Substitutions in a minibinder against a PDDEXK-like domain protein

The target is the putative exodeoxyribonuclease 8 PDDEXK-like domain-containing protein from Cytophagales.

Target sequence: MNYRSIPRISNSDLTEFKNHIFGYNKKKPVAAFAFGTALHELILEPHKVSELPGNIDLALVQKLALNAKNDKYLRWIVPFSRKEIIKLWEDPATGLALKSKLDIVHKGRIVVDIKSTSCKSLADFLKSSENYDYDRQAAFYLDAIGAKQFLFVAVQKVAPFHIWIVQYYEGGTFIAAGRKKYKTLLREWKRRIDSGQQFKPSTWCQNPENQEGIVNSITGL

Starting binder: MPEDEKNVVSVLVIMDDGRVTIFIVINGQDPVEVDRADLEALLRNEELFTSESRELLRQLHALA

Modelled complex:
């Protein structure tokens, strides 16, 4: 069974659930997802890449992967870290079964996540991190393994193709805000199970729930 | 001065409850913590840096 089909709640399942609750009509950008996946594999596990997807800019993804591999910080941390770690865990408040796939884990204490970004500046990336639930992702991944530090490695897809390394501490307000976000979504998910209206993520793909109700519940998520 | 002889800068930023701590790495040397005044001093000599690094230094100065 591949990771995405495991019937446990991931951070991306929480995104799908949030979009369902608030009625957001979000397209999943297949090419952008394929680009991010290819970049991630080229940096972390290049020996497993036999063919790149045809729907992405191949020259760009290879250029960015080479830039990342030559970054002085990444050259030190990536080879001495565990990669592609799958953690199965549970939310103690709701009992819901969770899953996380962590890009890079260093010494069980530092989680590193590689992001490709169209942001034109570091300031724009920092603003996006607060606006686009990167805090939720960071908190979810830290709590999966009890880690203390979270690093975003932002690989800029536009000129000048900078790499920005941004660190957050587990005890800071960024992570606290993200934790509140994911725990709030899990409480609503549990409430729906208890009322017989369980949300079924698309990637679980066994007997999907039909006619899921519109839920006008928690605002501000 | 040829571009391949100019200094290259990379960055690590630590975000801590509204405090931003900036470390720069010049030519792969050890990271150095810099404040706004340090960045201003580097920018007064910006011709010593690649065009990409000059832009990064300006972005860091604006962030600091």
């Amino acid at each position: 069974m591949n990771y995405r089909s495991i019937p446990r709640i991931s951070n991306s399942d929480l995104t799908e659930f949030k979009n369902h609750i608030f009625g957001y009509n979000k397209k999943k950008p297949v090419a952008a997802f394929a680009f991010g996946t290819a970049l991630h594999e080229l940096i972390l596990e290049p020996h497993k890449v036999s063919e790149l997807p045809g729907n992405i800019d191949l020259a760009l993804v290879q250029k960015l992967a080479l830039n990342a591999k030559n970054d002085k910080y990444l050259r030190w941390i990536v080879p001495f870290s565990r990669k592609e770690i799958i953690k199965l865990w549970e939310d103690p408040a709701t009992g819901l079964a969770l899953k996380s796939k962590l890009d890079i884990v260093h010494k069980g204490r530092i989680v590193v996540d590689i992001k490709s970004t169209s942001c034109k500046s570091l300031a724009d990336f920092l603003k996006s991190s607060e606006n686009y639930d990167y805090d939720r992702q960071a908190a979810f991944y830290l709590d999966a393994i009890g880690a203390k530090q979270f690093l975003f490695v932002a690989v800029q897809k536009v000129a000048p193709f900078h790499i920005w390394i941004v660190q957050y501490y587990e005890g800071g307000t960024f992570i606290a805000a993200g934790r509140k976000k994911y725990k709030t979504l899990l409480r609503e998910w549990k409430r729906r199970i208890d009322s017989g209206q369980q949300f079924k993520p698309s990637t679980w793909c066994q007997n999907p729930e039909n006619q899921e109700g519109i839920v006008n519940s928690i605002t501000g998520l | 001065m040829p571009e391949d002889e100019k200094n290259v800068v990379s960055v690590l930023v630590i975000m801590d409850d509204g405090r931003v701590t900036i470390f720069i790495v010049i030519n792969g040397q050890d990271p150095v913590e810099v404040d706004r005044a340090d960045l201003e001093a580097l920018l007064r000599n910006e011709e010593l840096f690649t065009s990409e690094s000059r832009e990064l230094l300006r972005q860091l100065h604006a962030l600091a």

Every structure and every effect on binding described here is computed, not measured.

The first design makes two substitutions in the starting binder, which serves as the parent: D to S at position 17 and L to E at position 63. Binder D17 sits in a loop and hydrogen bonds to the backbone and side chain of target T173, while L63, in the second helix, rests against target L122 and L126. The binder with both substitutions is predicted to underperform the parent by a wide margin. No reliable bound structure emerges, so there are no new contacts to inspect. Serine may be too short for the hydrogen bonds, and glutamate puts a charge beside two leucines, so either could be responsible.

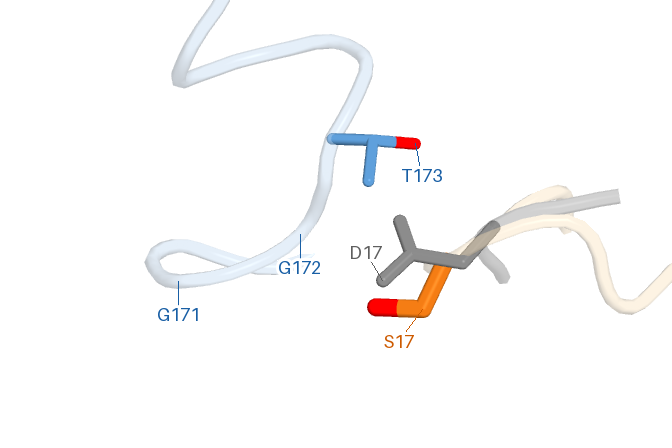
D to S at position 17 near target G171, G172 and T173, with the old side chain gray, the new one orange and target residues blue. In every panel, a dashed line is a polar contact in that particular model; the text follows the consensus of the predictions, so the two can differ.

The next design alters only the residue that bonds to target T173, with D to K at position 17. Predicted binding worsens sharply, and the binder's placement becomes uncertain. Lysine is long, positive and unable to accept hydrogen bonds with its side chain, so it probably cannot stand in for aspartate.

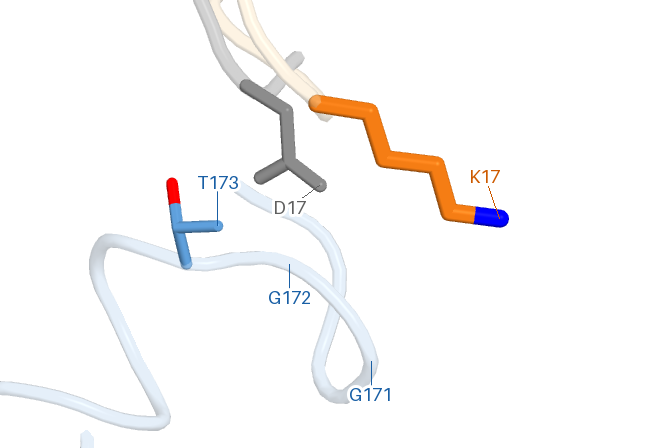
D to K at position 17, beside target G171, G172 and T173.

In the binder's first strand, V to Y at position 11 comes with M to N at position 15. V11 touches target W164. M15 lies against target L126 and Y168, and its backbone pairs with that of target Q167. Computed binding is far down versus the parent, with no trustworthy complex. Tyrosine may crowd the tryptophan, and polar asparagine may suit the hydrophobic patch poorly, but the two effects cannot be separated.

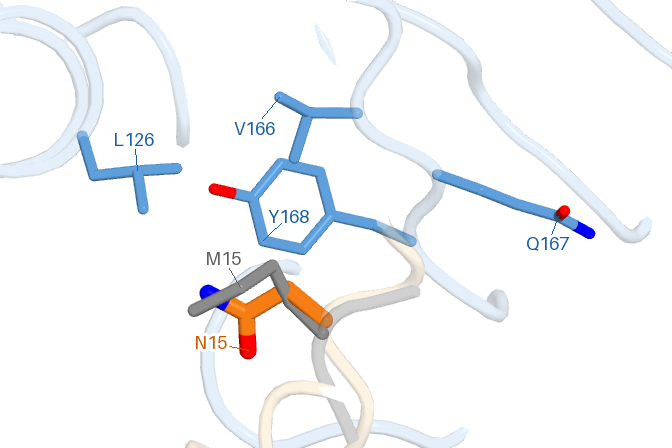
M to N at position 15, with target L126, V166, Q167 and Y168.

M to S at position 15, made alone, shortens the side chain that reaches target L126 and Y168. This binder is predicted to fall far short of the parent and cannot be placed with confidence. Serine still has the backbone groups needed for strand pairing, so the likely loss is methionine's nonpolar packing.

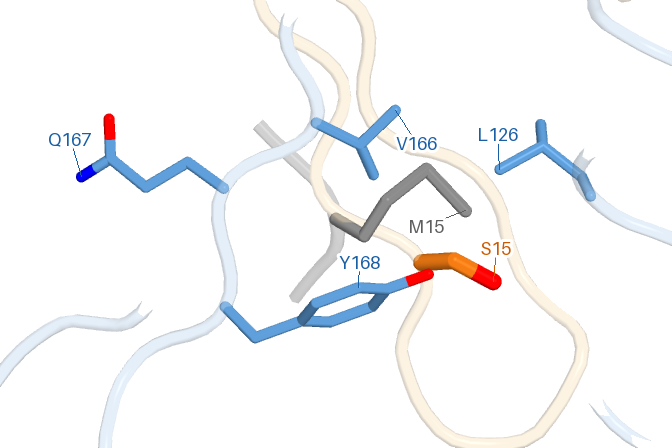
M to S at position 15, with target L126, V166, Q167 and Y168.

Another design combines M to S at position 15 with L to N at position 56, where the helix leucine leans on target H162. Modelled binding again worsens greatly, leaving no dependable structure. Because the serine alone is enough for a large loss, this says little about position 56.

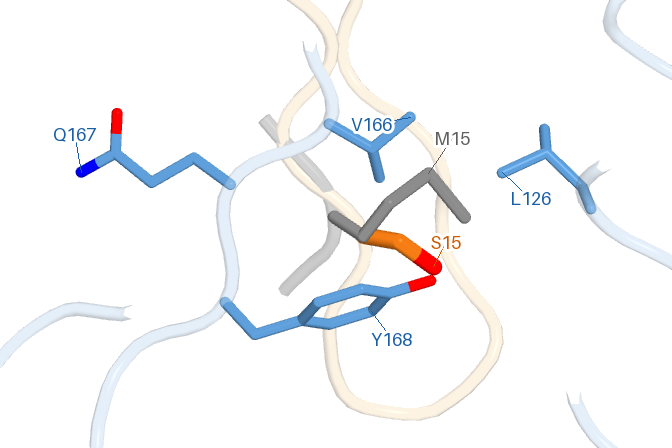
M to S at position 15 in the paired design, near target L126, V166, Q167 and Y168.

Back at the loop facing target T173, the substitution is D to P at position 17. Predicted binding is far down against the parent, and the bound arrangement is unresolved. Proline restricts the backbone, but what it shares with lysine is probably more telling: both remove the carboxylate.

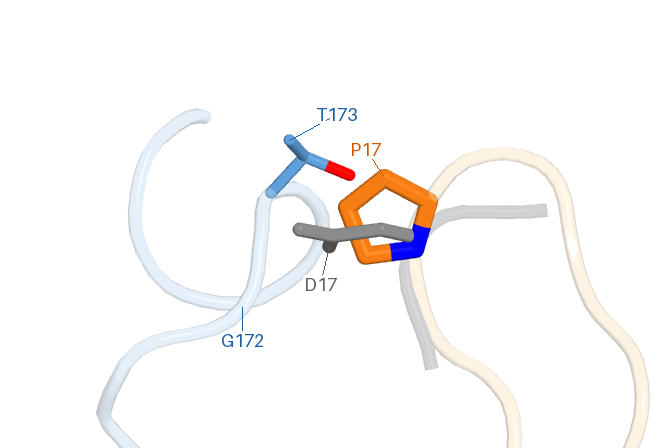
D to P at position 17, beside target G172 and T173.

D to Y at position 16 changes the end of the binder's first strand, where aspartate touches target Y169. The binder with this tyrosine is expected to underperform the parent severely. With no credible complex, contacts cannot explain the result. The ring may be too bulky, or aspartate may help shape the adjoining loop.

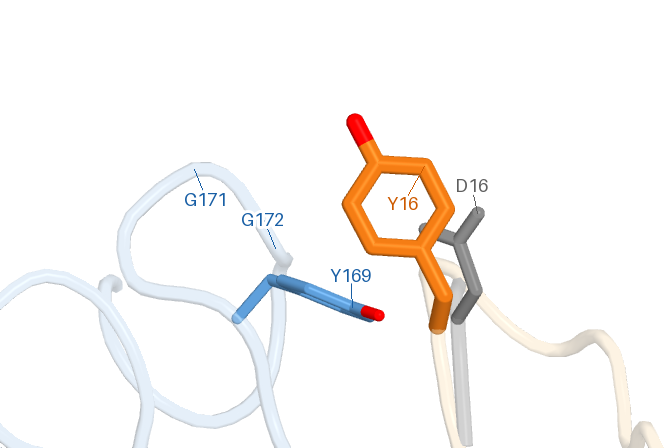
D to Y at position 16, near target Y169, G171 and G172.

V to I at position 11 and M to Y at position 15 enlarge two strand residues, the first facing target W164 and the second target L126 and Y168. Computed binding worsens steeply, and no clear binding mode appears. Isoleucine adds just one carbon, so suspicion falls on a rigid ring replacing flexible methionine, although this design does not isolate it.

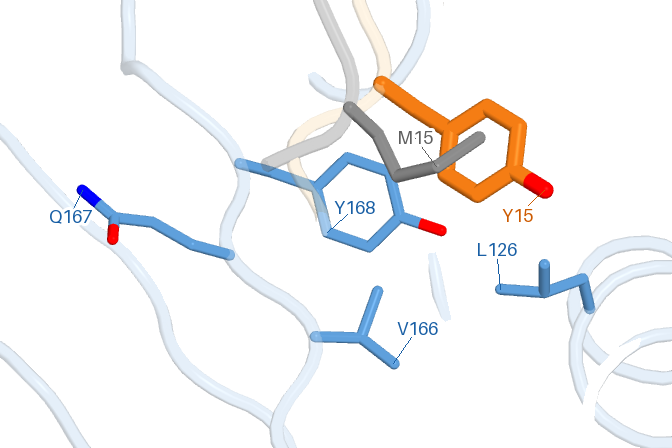
M to Y at position 15, with target L126, V166, Q167 and Y168.

D to A at position 17 is paired with Q to G at position 59. D17 bonds to target T173, while Q59, in the second helix, touches target S121 and hydrogen bonds to the backbone of target L122. Predicted binding is far below the parent's, and the placement is unreliable. Both substitutions remove hydrogen-bonding groups, and glycine may also loosen the helix.

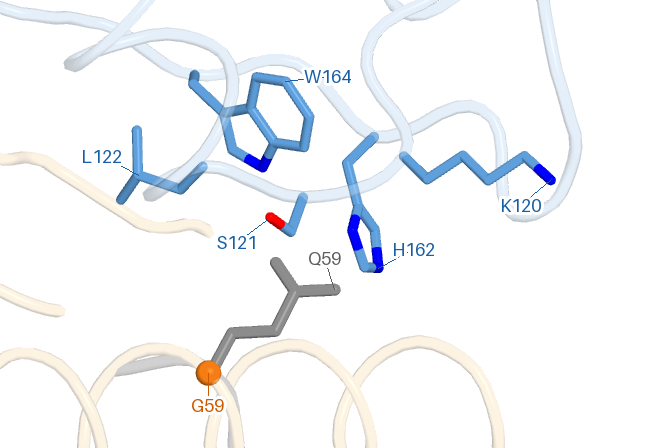
Q to G at position 59, with the variant laid onto the parent's pose near target K120, S121, L122, H162 and W164.

I to Q at position 14 replaces a strand residue lying against target Q167 and Y169. The binder with this glutamine is predicted to outbind the parent. Q14 keeps both contacts and adds hydrogen bonds to the side chain and backbone of target Q167, a plausible source of the gain in this setting. Elsewhere, binder S10 bonds to target D71, and binder L12 and V13 reach target Y73 and V166, respectively, while binder E52 leaves target P160. This design becomes the parent.

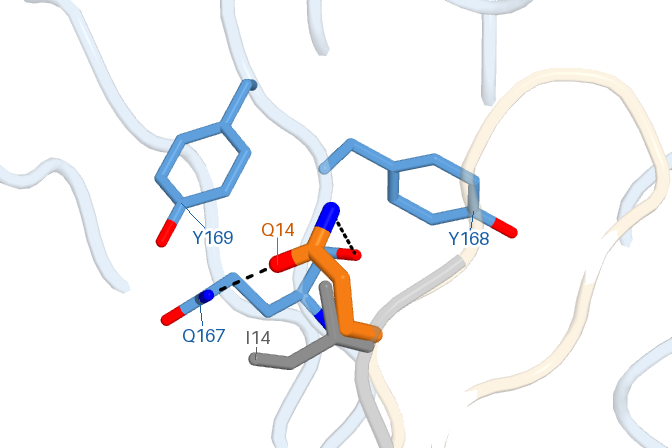
I to Q at position 14, beside target Q167, Y168 and Y169.

With Q14 in place, the next design carries D to S at position 17 and E to D at position 52. D17 still engages target T173, and E52, in the second helix, makes a backbone hydrogen bond to target H162. Modelled binding worsens greatly, with no convincing complex. The earlier results at position 17 point to the serine, though position 52 may contribute.

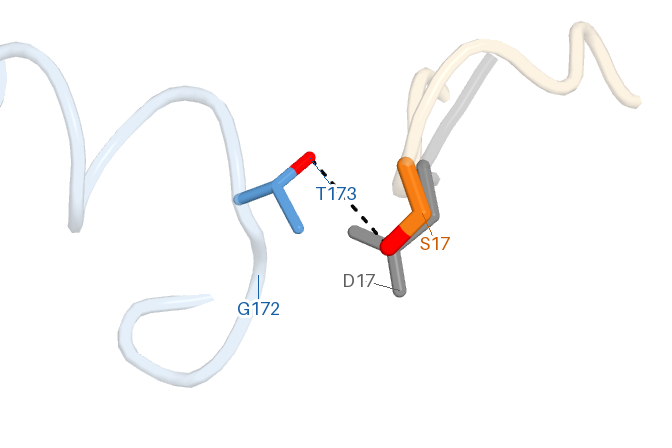
D to S at position 17, next to target G172 and T173.

P to Y at position 31 comes with E to D at position 55. Binder P31 sits in a loop against target Y73, and E55, in the second helix, touches target H162. Predicted binding is far up versus the parent. Y31 hydrogen bonds to target D71 and spreads across target D71, K72 and Y73, whereas D55 has no consistent partner on the target. Binder V9 and V11 gain backbone hydrogen bonds with target I163, lengthening the strand pairing. Some contacts go, including those of Q14 with target Y169 and the Q167 backbone. Tyrosine's broad ring and hydroxyl make it the likelier contributor, but neither substitution is tested alone. Both pass into the new parent.

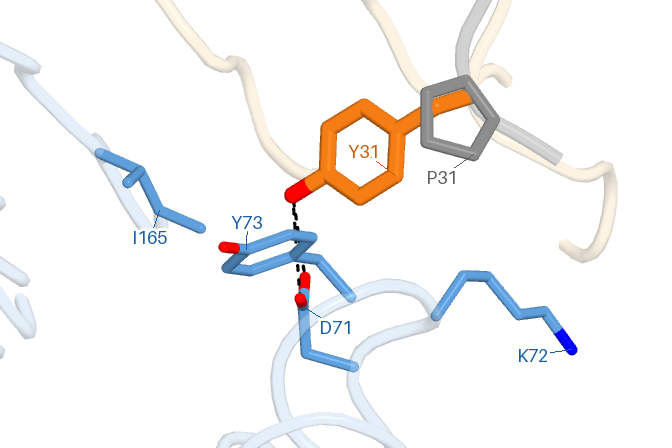
P to Y at position 31, with the old binder laid onto the new pose near target D71, K72, Y73 and I165.

Next come Q to I at position 14, restoring the starting residue, and E to A at position 52. In this parent, Q14 touches and hydrogen bonds to target Q167, and E52 lies against target P160. The binder with both is predicted to outbind the parent. I14 gives up the hydrogen bond but covers target Q167 and Y169, and A52 still meets target P160. Glutamine had already lost some contacts, so its earlier advantage may have faded. Alternatively, helix-favoring alanine may supply the gain. Both substitutions are carried forward.

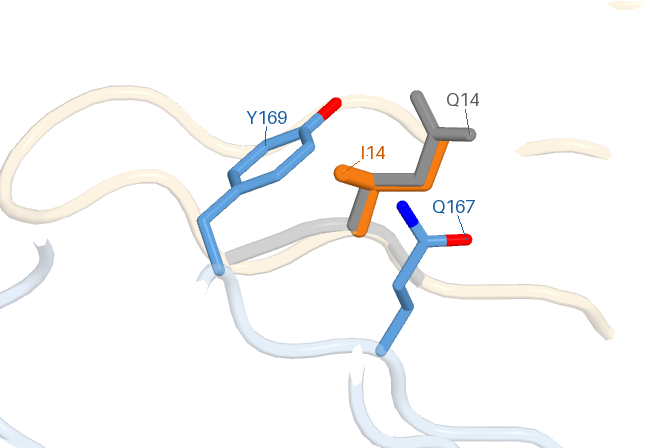
Q to I at position 14, beside target Q167 and Y169.

V to I at position 11 is now combined with L to A at position 56. V11 touches target W164 and pairs with the backbones of target I163 and I165, while L56 rests on target H162. Computed binding holds at about the parent's level. I11 keeps those contacts and also reaches target L122, but A56 makes no lasting target contact. A gain may offset a loss, or both changes may matter little. The parent is retained.

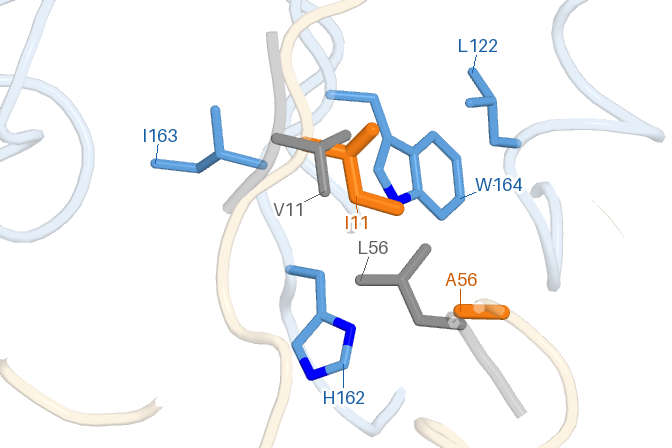
V to I at position 11 and L to A at position 56, with target L122, H162, I163 and W164.

D to M at position 17 and Q to N at position 59 replace the residues that hydrogen bond to target T173 and the target L122 backbone, respectively. Predicted binding is down versus the parent. M17 only grazes target G171 and G172, and the bonds to T173 are gone. N59 touches target L122 and A123 and bonds to the backbone of the latter. Since asparagine finds a replacement bond, the missing aspartate is the likelier cause. Neither substitution is kept.

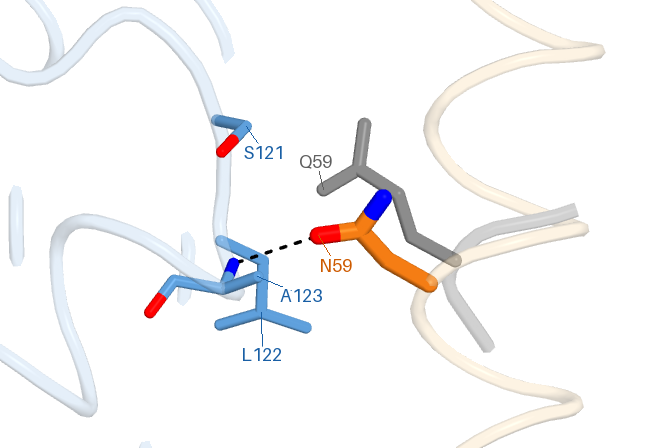
Q to N at position 59, near target S121, L122 and A123.

The best design overall differs from the start by P to Y at position 31, E to A at position 52 and E to D at position 55. It has a confidently modelled interface and is predicted to bind far better than the starting binder.

Final binder: MPEDEKNVVSVLVIMDDGRVTIFIVINGQDYVEVDRADLEALLRNEELFTSASRDLLRQLHALA

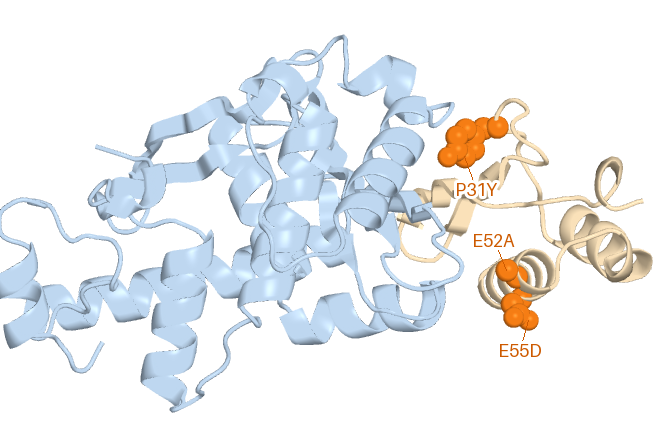
The whole final complex, with the target pale blue, the binder pale orange and the side chains that differ from the start as orange spheres.

Against this target, the predictions favor a binder whose residues 9 to 15 pair, backbone to backbone, with target I163, I165 and Q167. Along that stretch they favor valine or possibly isoleucine at position 11 against target W164, and flexible, nonpolar methionine at position 15 against target Y168. Position 14 can use isoleucine or glutamine, depending on the rest of the design. Aspartate is preferred at position 16, beside target Y169, and at position 17, where it bonds to target T173.

Around the strand, the favored design lays tyrosine 31 across target D71 to Y73 and alanine 52 against target P160, though each arrives with a second substitution. Its helix also offers a hydrogen-bonding amide at position 59 and leucines at positions 56 and 63, none of them tested singly. The clearest things to avoid are replacing D17, putting tyrosine at position 16, and exchanging M15 for a small polar residue or, less certainly, an aromatic one.